Redesigning a nanobody against a bacterial TIR domain

The surface this nanobody covers is made of strands, helices and loops, with aromatic side chains set among polar and charged ones. It belongs to a TIR domain-containing protein from a Candidatus Aminicenantes bacterium.

Target sequence: MPPPESPIESKDAIRQIFISYSHKDKKFVNRLTIDLENAGMNVWVDEKKIKVGDSIPQKVEEGISGCDFFCLVISRHSVNSKWVEREYRTALNMQLSPGTTPKILPLLIEGVELPLLLREIKYADFSRDYKSGFNDLLNAIKKQ

Starting nanobody: EVQLVESGGGLVQAGGSLRLSCVASGITLGYGPVAWYRQPPGNERDWVATIFQGNTKYADSVKGRFTVSRDNAKNTLYLQMNSLEPEDTATYYCWDYKNRIWGQGTLVTVSS

The predicted pose of the binder on its target:
Amino acid sequence: MPPPESPIESKDAIRQIFISYSHKDKKFVNRLTIDLENAGMNVWVDEKKIKVGDSIPQKVEEGISGCDFFCLVISRHSVNSKWVEREYRTALNMQLSPGTTPKILPLLIEGVELPLLLREIKYADFSRDYKSGFNDLLNAIKKQ
Amino acid sequence: EVQLVESGGGLVQAGGSLRLSCVASGITLGYGPVAWYRQPPGNERDWVATIFQGNTKYADSVKGRFTVSRDNAKNTLYLQMNSLEPEDTATYYCWDYKNRIWGQGTLVTVSS
């Protein structure tokens, strides 16, 4: 029985992708899920939807602790100024420790103004062209 | 210290059943994603199943025959394997995504 030799054993495991979105963006998320699964990943979609008042730290503890990526779908349906900035700020603070998972990856699907804190994070831009956005996403996932 | 220990493997005839266990010690499995993988003799490690919160995903080759489950009170992941086929012969490993550790594996041999 050969034990794993590499400190990068997580590279051999299928990537776990958690997607959070507004209910009204479901068509995009359905397409993205299919494409990511065809690319060899496990994709988990937040069926409860993010609502104003939800706790992102609690969602991390419950469901995305251990996922490789937490993908936030950004559209006019999901952007609410004060709630989004508070919860995104908290989620960004969770990345302070090296090796912290999941990595947060915003997915911009409309030409909306990004919340201030998200402008400092690399994001995947689907707003002009889906294929270009998907390539951005794949590159971010492979880069780790 | 920190480890995952698989058990329940063995020799079984085709069509039979086995239940594998993966007990975590020194860590808590929690509700994050936890998975079973298998490595057939002379082959690469293949994904079998993942459980995440209350949801499960399976490789096409095991759907309908294998069931993954988790008992957090016992800090244990299970794999119920039914209708076993010779192609299911492999060393089975559990993997905890949160803590990024593998178990040592348990050998399952399915004879025809």

All structures and effects on binding described here are computed predictions, not laboratory measurements. Residues are numbered sequentially along each chain, without an antibody numbering scheme. Each candidate is made from the incumbent, the best design so far, and compared with it. Changes carry forward only when a candidate replaces the incumbent.

1. What does F52D/R100K do, given that F52 in CDR2 rests against target F18, W44, G63 and C67, while R100 in CDR3 bonds to the target's G66 backbone and D68? Result: Predicted binding is much weaker, and no reliable pose emerges. Putting a carboxylate into a hydrophobic patch is a likely cost, though R100K may contribute.

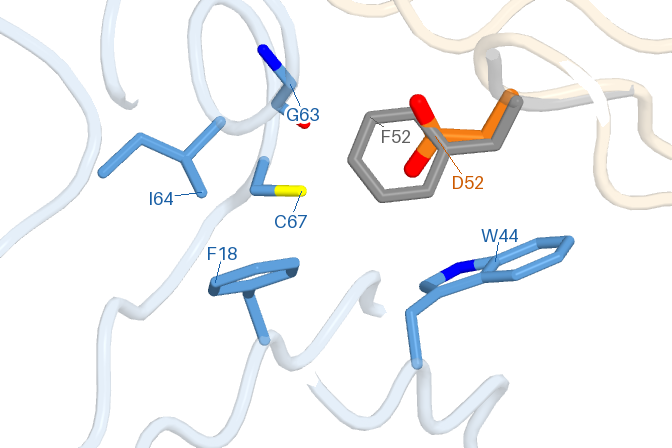
F52D laid onto the earlier pose, with the old side chain gray, the new one orange and target F18, W44, G63 and C67 blue. Each close-up shows one of several predicted models, with close polar atoms joined by dashes; only those that persist from model to model count as bonds in the text.

2. Y97 in CDR3 touches target A13 and G66 and hydrogen-bonds to Q16 and the I14 backbone, while binder R100 pairs with target D68. How does Y97L/R100A fare? Result: Predicted binding is greatly reduced, leaving the binder's placement uncertain. Neither new side chain can hydrogen-bond, which may leave CDR3 poorly anchored.

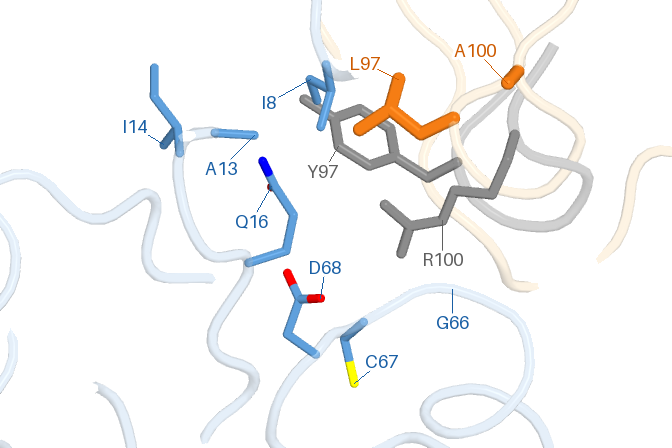
Y97L/R100A beside target I14, Q16, G66 and D68.

3. K57 in CDR2 forms a salt bridge with target E37 and lies along N42, V43 and W44. What if it trades identities with the partner of target D68, in K57R/R100K? Result: Predicted binding is weaker. R57 keeps its salt bridge but loses packing against target V43, and K100 only grazes target T101. Charge alone apparently does not preserve the fit.

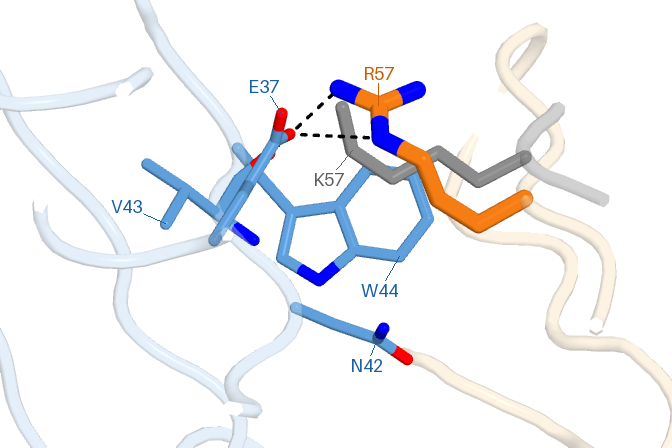
K57R with target E37, N42, V43 and W44.

4. What follows when F52L/Y97G removes the rings facing the target's F18/W44 patch and its I14/Q16 region? Result: Predicted binding is improved, and this candidate becomes the incumbent. L52 sits against target W44 and C67, while G97 just brushes target G66. Leucine preserves hydrophobic character, but the contacts do not explain the gain.

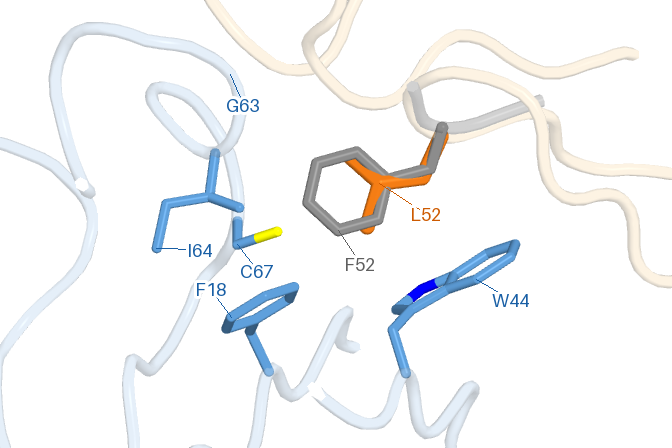
F52L among target F18, W44, G63 and C67.

5. In CDR3, G97 scarcely reaches target G66 and N99 has no lasting contact. What comes of G97N/N99R? Result: Predicted binding is stronger, so both changes are kept. N97 meets target Q16 and hydrogen-bonds to D68 and the G66 backbone, and binder K98 now touches target G66. R99 finds no steady partner, making asparagine the likelier contributor.

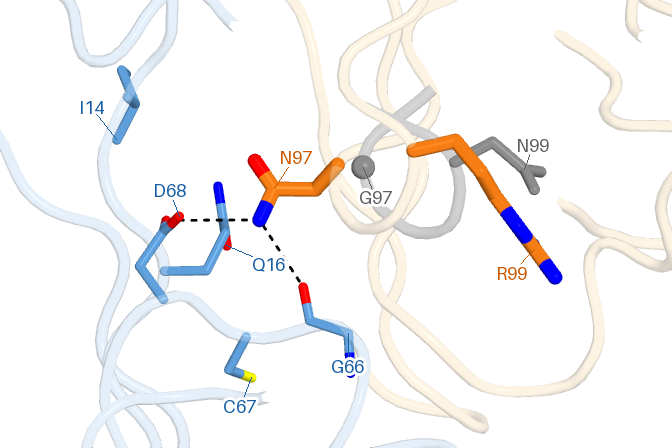
G97N/N99R with target Q16, G66 and D68.

6. P33 in CDR1 nestles against target Q16, G66 and C67, while T50 in CDR2 hydrogen-bonds to target N42 and touches W44. What does P33A/T50R do? Result: Predicted binding is far weaker, with no dependable pose. Arginine may be too long for this site, and alanine offers less packing surface than proline.

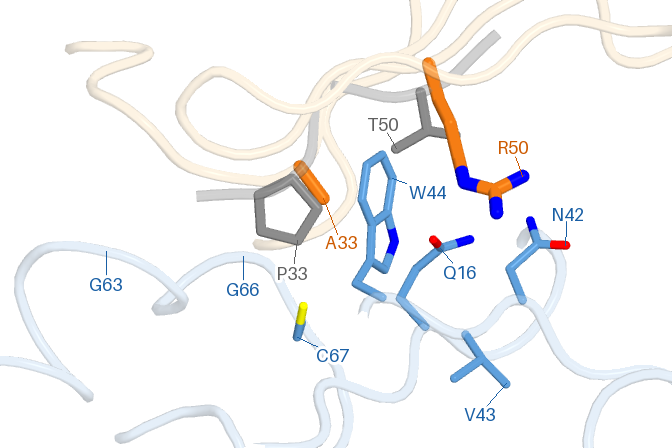
P33A/T50R near target Q16, N42, W44 and C67.

7. G32 in CDR1 skims target E62 and G63, and G54 in CDR2 has no steady partner. How does G32D/G54R compare? Result: Predicted binding is sharply reduced. The binder shifts, D32 only grazes target W44, and R54 remains unpaired. Binder Y31, P33 and L52 all lose contacts, suggesting that one or both added side chains disturb the loops' fit.

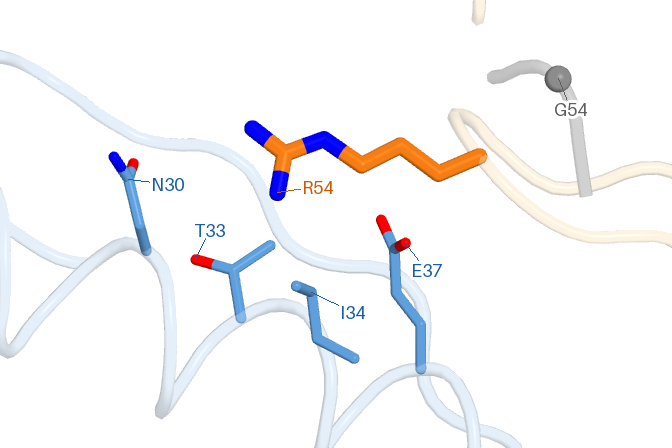
G54R with target N30, T33, I34 and E37, the old binder laid onto the new pose.

8. What happens with Y31V/N97S, where Y31 in CDR1 leans on target K59 and E62, and N97 bonds to target G66 and D68? Result: Predicted binding is reduced. In a shifted pose, V31 makes only glancing contact, and S97 touches target G66 without the hydrogen bonds. The shorter side chains probably lack the necessary reach.

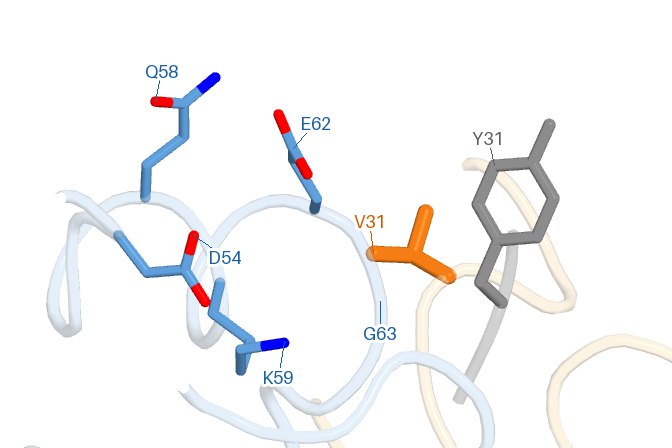
Y31V beside target K59, E62 and G63.

9. P33 and N97 both contact target Q16 and G66, and N97 also bonds to target D68. What is the effect of P33L/N97E? Result: Predicted binding is much weaker, and the complex cannot be modelled reliably. Glutamate may be repelled by target D68, and leucine may crowd proline's site.

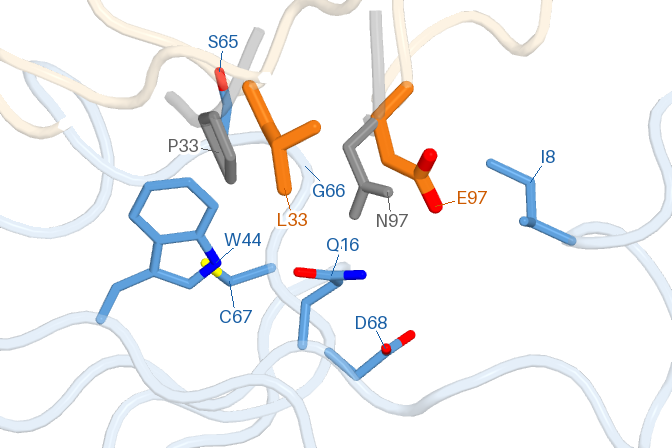
P33L/N97E with target Q16, G66, C67 and D68.

10. The incumbent's L52 lies against target F18, W44 and G63, and its K57 pairs with target E37. Where does L52Q/K57R lead? Result: Predicted binding is weaker. Q52 hydrogen-bonds to the target's G63 backbone but leaves F18, while R57 keeps the salt bridge but stops packing against target N42 and V43. The new bond seemingly cannot repay the lost packing.

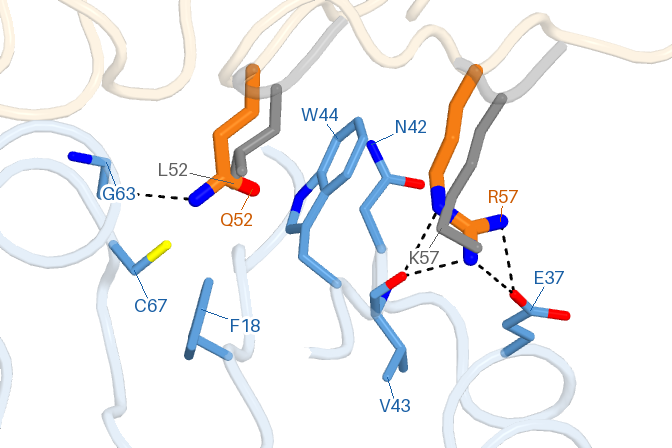
L52Q/K57R among target F18, E37, W44 and G63.

11. What if Y31H/P33G replaces the CDR1 residues covering target K59 and E62, and Q16, G66 and C67? Result: Predicted binding is greatly reduced. H31 brushes target S65 and G33 bonds to its backbone, but the pose moves and binder T50 and L52 lose contacts. A more flexible CDR1 may unsettle CDR2's fit too.

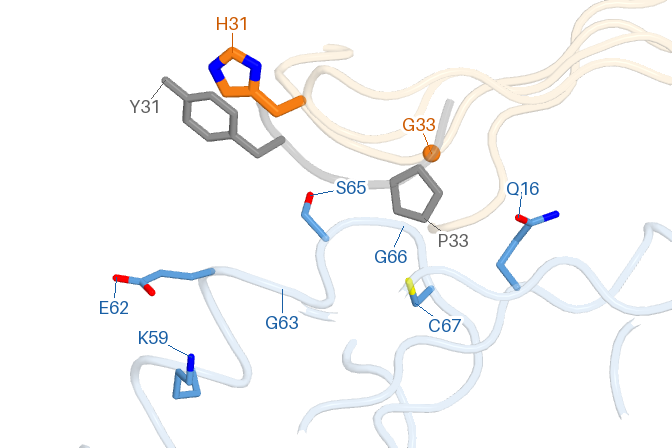
Y31H/P33G with target Q16, K59, E62, S65 and G66.

12. G32 lightly touches target E62 and G63, and T50 hydrogen-bonds to target N42. How does G32N/T50W perform? Result: Predicted binding is far weaker. W50 contacts target I14, N42 and W44, while N32 has no steady partner. Binder Y37, K57 and N97 lose packing as the pose shifts, perhaps because the bulky ring pushes the binder aside.

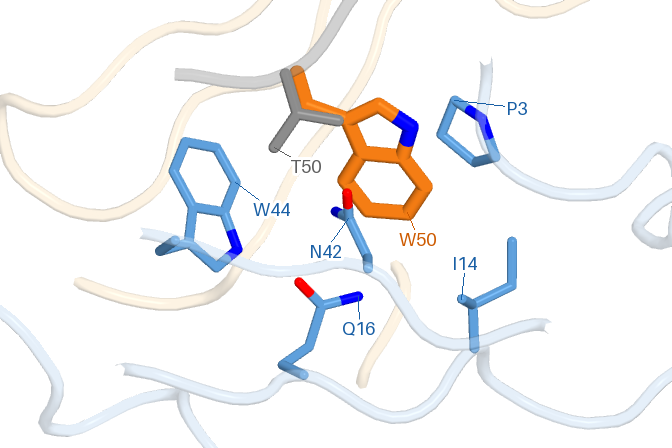
T50W near target I14, Q16, N42 and W44.

13. In CDR2, Q53 hydrogen-bonds to the backbone of target K59, and G54 makes no lasting contact. What does Q53G/G54D bring? Result: Predicted binding is improved, making this the incumbent. G53 gives up the bond, but D54 packs against target K59 and forms a salt bridge with it. That charge pairing plausibly outweighs the loss, and glycine may help the loop turn.

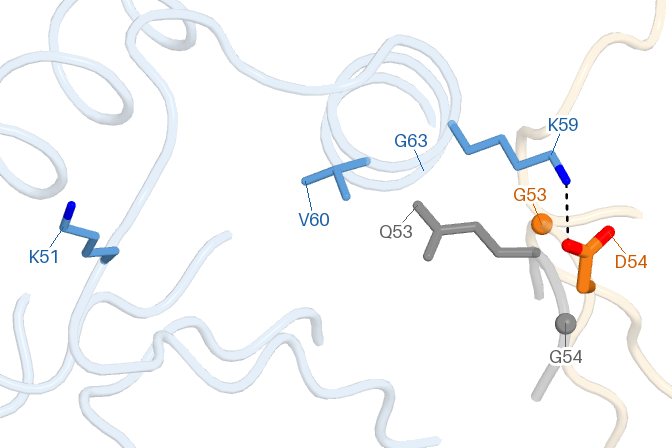
Q53G/G54D with target K51, K59, V60 and G63.

14. Y31 rests on target K59 and E62, while R100 pairs with target D68 near the like-charged target R15. What comes of Y31K/R100T? Result: Predicted binding is reduced. Neither new residue holds a contact, and the shifted binder loses its salt bridge to target K59. Any relief from repulsion appears too small to compensate.

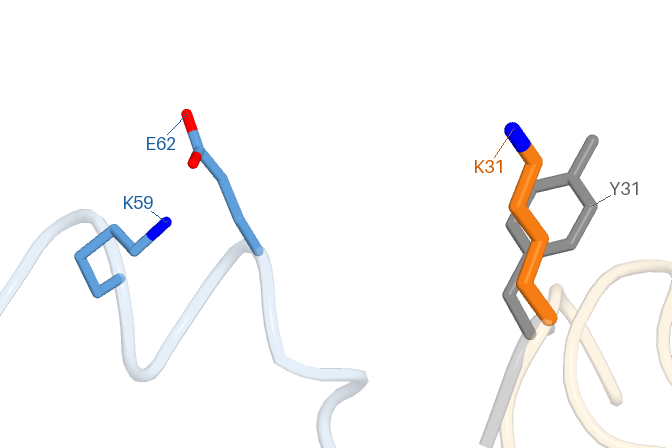
Y31K beside target K59 and E62.

15. T50 and N55 in CDR2 both touch target W44, and T50 bonds to target N42. What happens when T50Q/N55W enlarges them? Result: Predicted binding is much weaker. Q50 hydrogen-bonds to target Q16 and N42, and W55 reaches target F18, W44 and D46. Binder L52 and K57 lose some packing, hinting at crowding, but the contacts do not explain so large a drop.

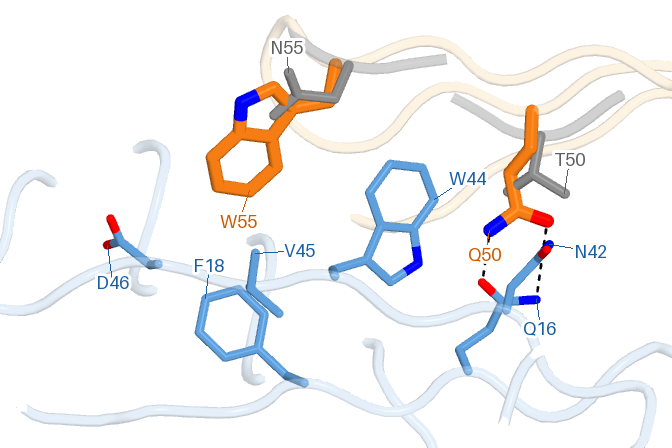
T50Q/N55W among target Q16, F18, N42, W44 and D46.

16. How does G32A/L52D fare, with G32 skimming target E62 and G63, and L52 covering target F18, W44 and G63? Result: Predicted binding is sharply reduced, and no trustworthy pose is found. As in candidate 1, burying aspartate is a probable cost, although G32A may share responsibility.

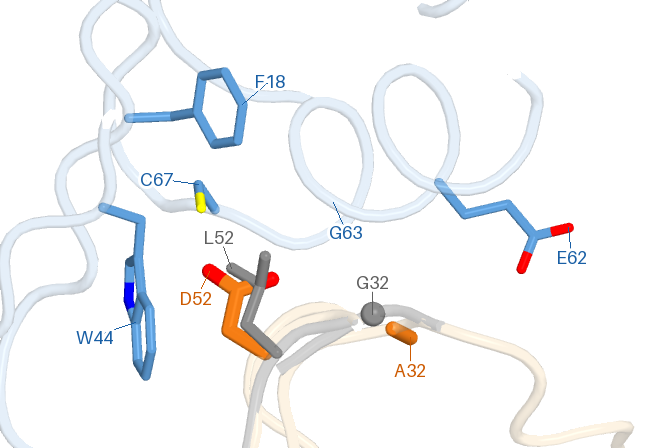
G32A/L52D laid onto the earlier pose, with target F18, W44, E62 and G63.

17. P33 fits against target Q16, G66 and C67, and D54 pairs with target K59. What does P33Y/D54S do? Result: Predicted binding is far weaker, with the pose unresolved. Tyrosine probably overfills proline's site, and serine cannot form the salt bridge.

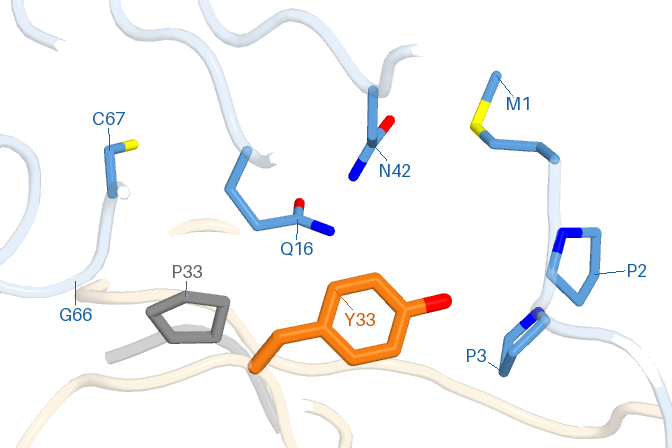
P33Y with target Q16, N42, G66 and C67.

18. G32 only grazes target E62 and G63, as I51 in CDR2 does target W44. What is the effect of G32A/I51Y? Result: Predicted binding is greatly reduced, and the binder has no reliable placement. Such light contacts do not explain the loss, which may reflect altered loop shape or packing within the nanobody.

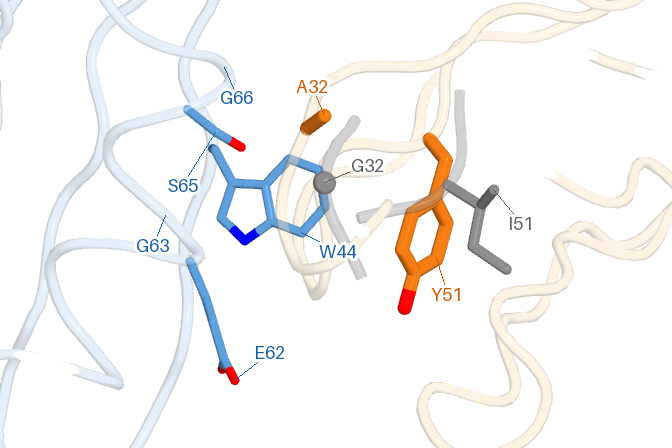
G32A/I51Y near target W44, E62 and G63.

The best design overall is candidate 13, whose predicted binding is much stronger than the starting nanobody's and whose interface is modelled with confidence. Relative to the start, it carries F52L/Q53G/G54D/Y97N/N99R.

Final sequence: EVQLVESGGGLVQAGGSLRLSCVASGITLGYGPVAWYRQPPGNERDWVATILGDNTKYADSVKGRFTVSRDNAKNTLYLQMNSLEPEDTATYYCWDNKRRIWGQGTLVTVSS

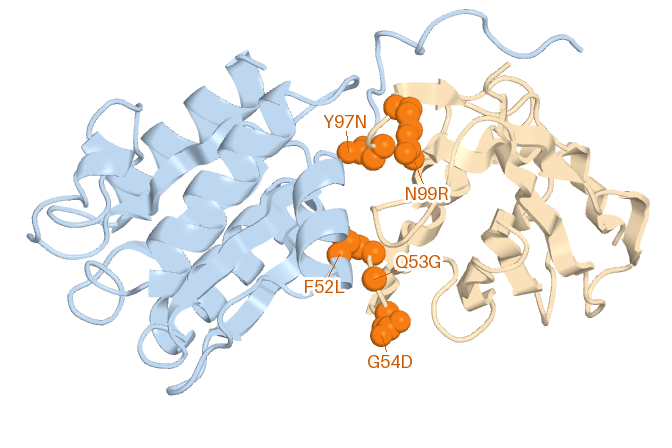
The final complex, with the target pale blue, the binder pale orange and side chains that differ from the start as orange spheres.

What does this target want from a binder? Every candidate pairs two changes, so preferences at single positions are inferences. In CDR2, the predictions favor a hydrophobic leucine at 52 against target F18 and W44, with compact polar T50 and N55 alongside. They also favor complementary charges: binder D54 for target K59, K57 for target E37, and R100 for target D68. In CDR1 they favor Y31 across target K59 and E62, glycine at 32, and P33 against target Q16, G66 and C67. In CDR3, asparagine at 97 supplies hydrogen bonds to target G66 and D68. Framework Y37 and W47 contact target I14 and are never varied.

The predictions disfavor candidates with aspartate or glutamine at 52, larger side chains at 50, arginine at 57, or replacements for Y31, G32, P33 or R100. They also tend to disfavor new contacts that come at the expense of existing packing.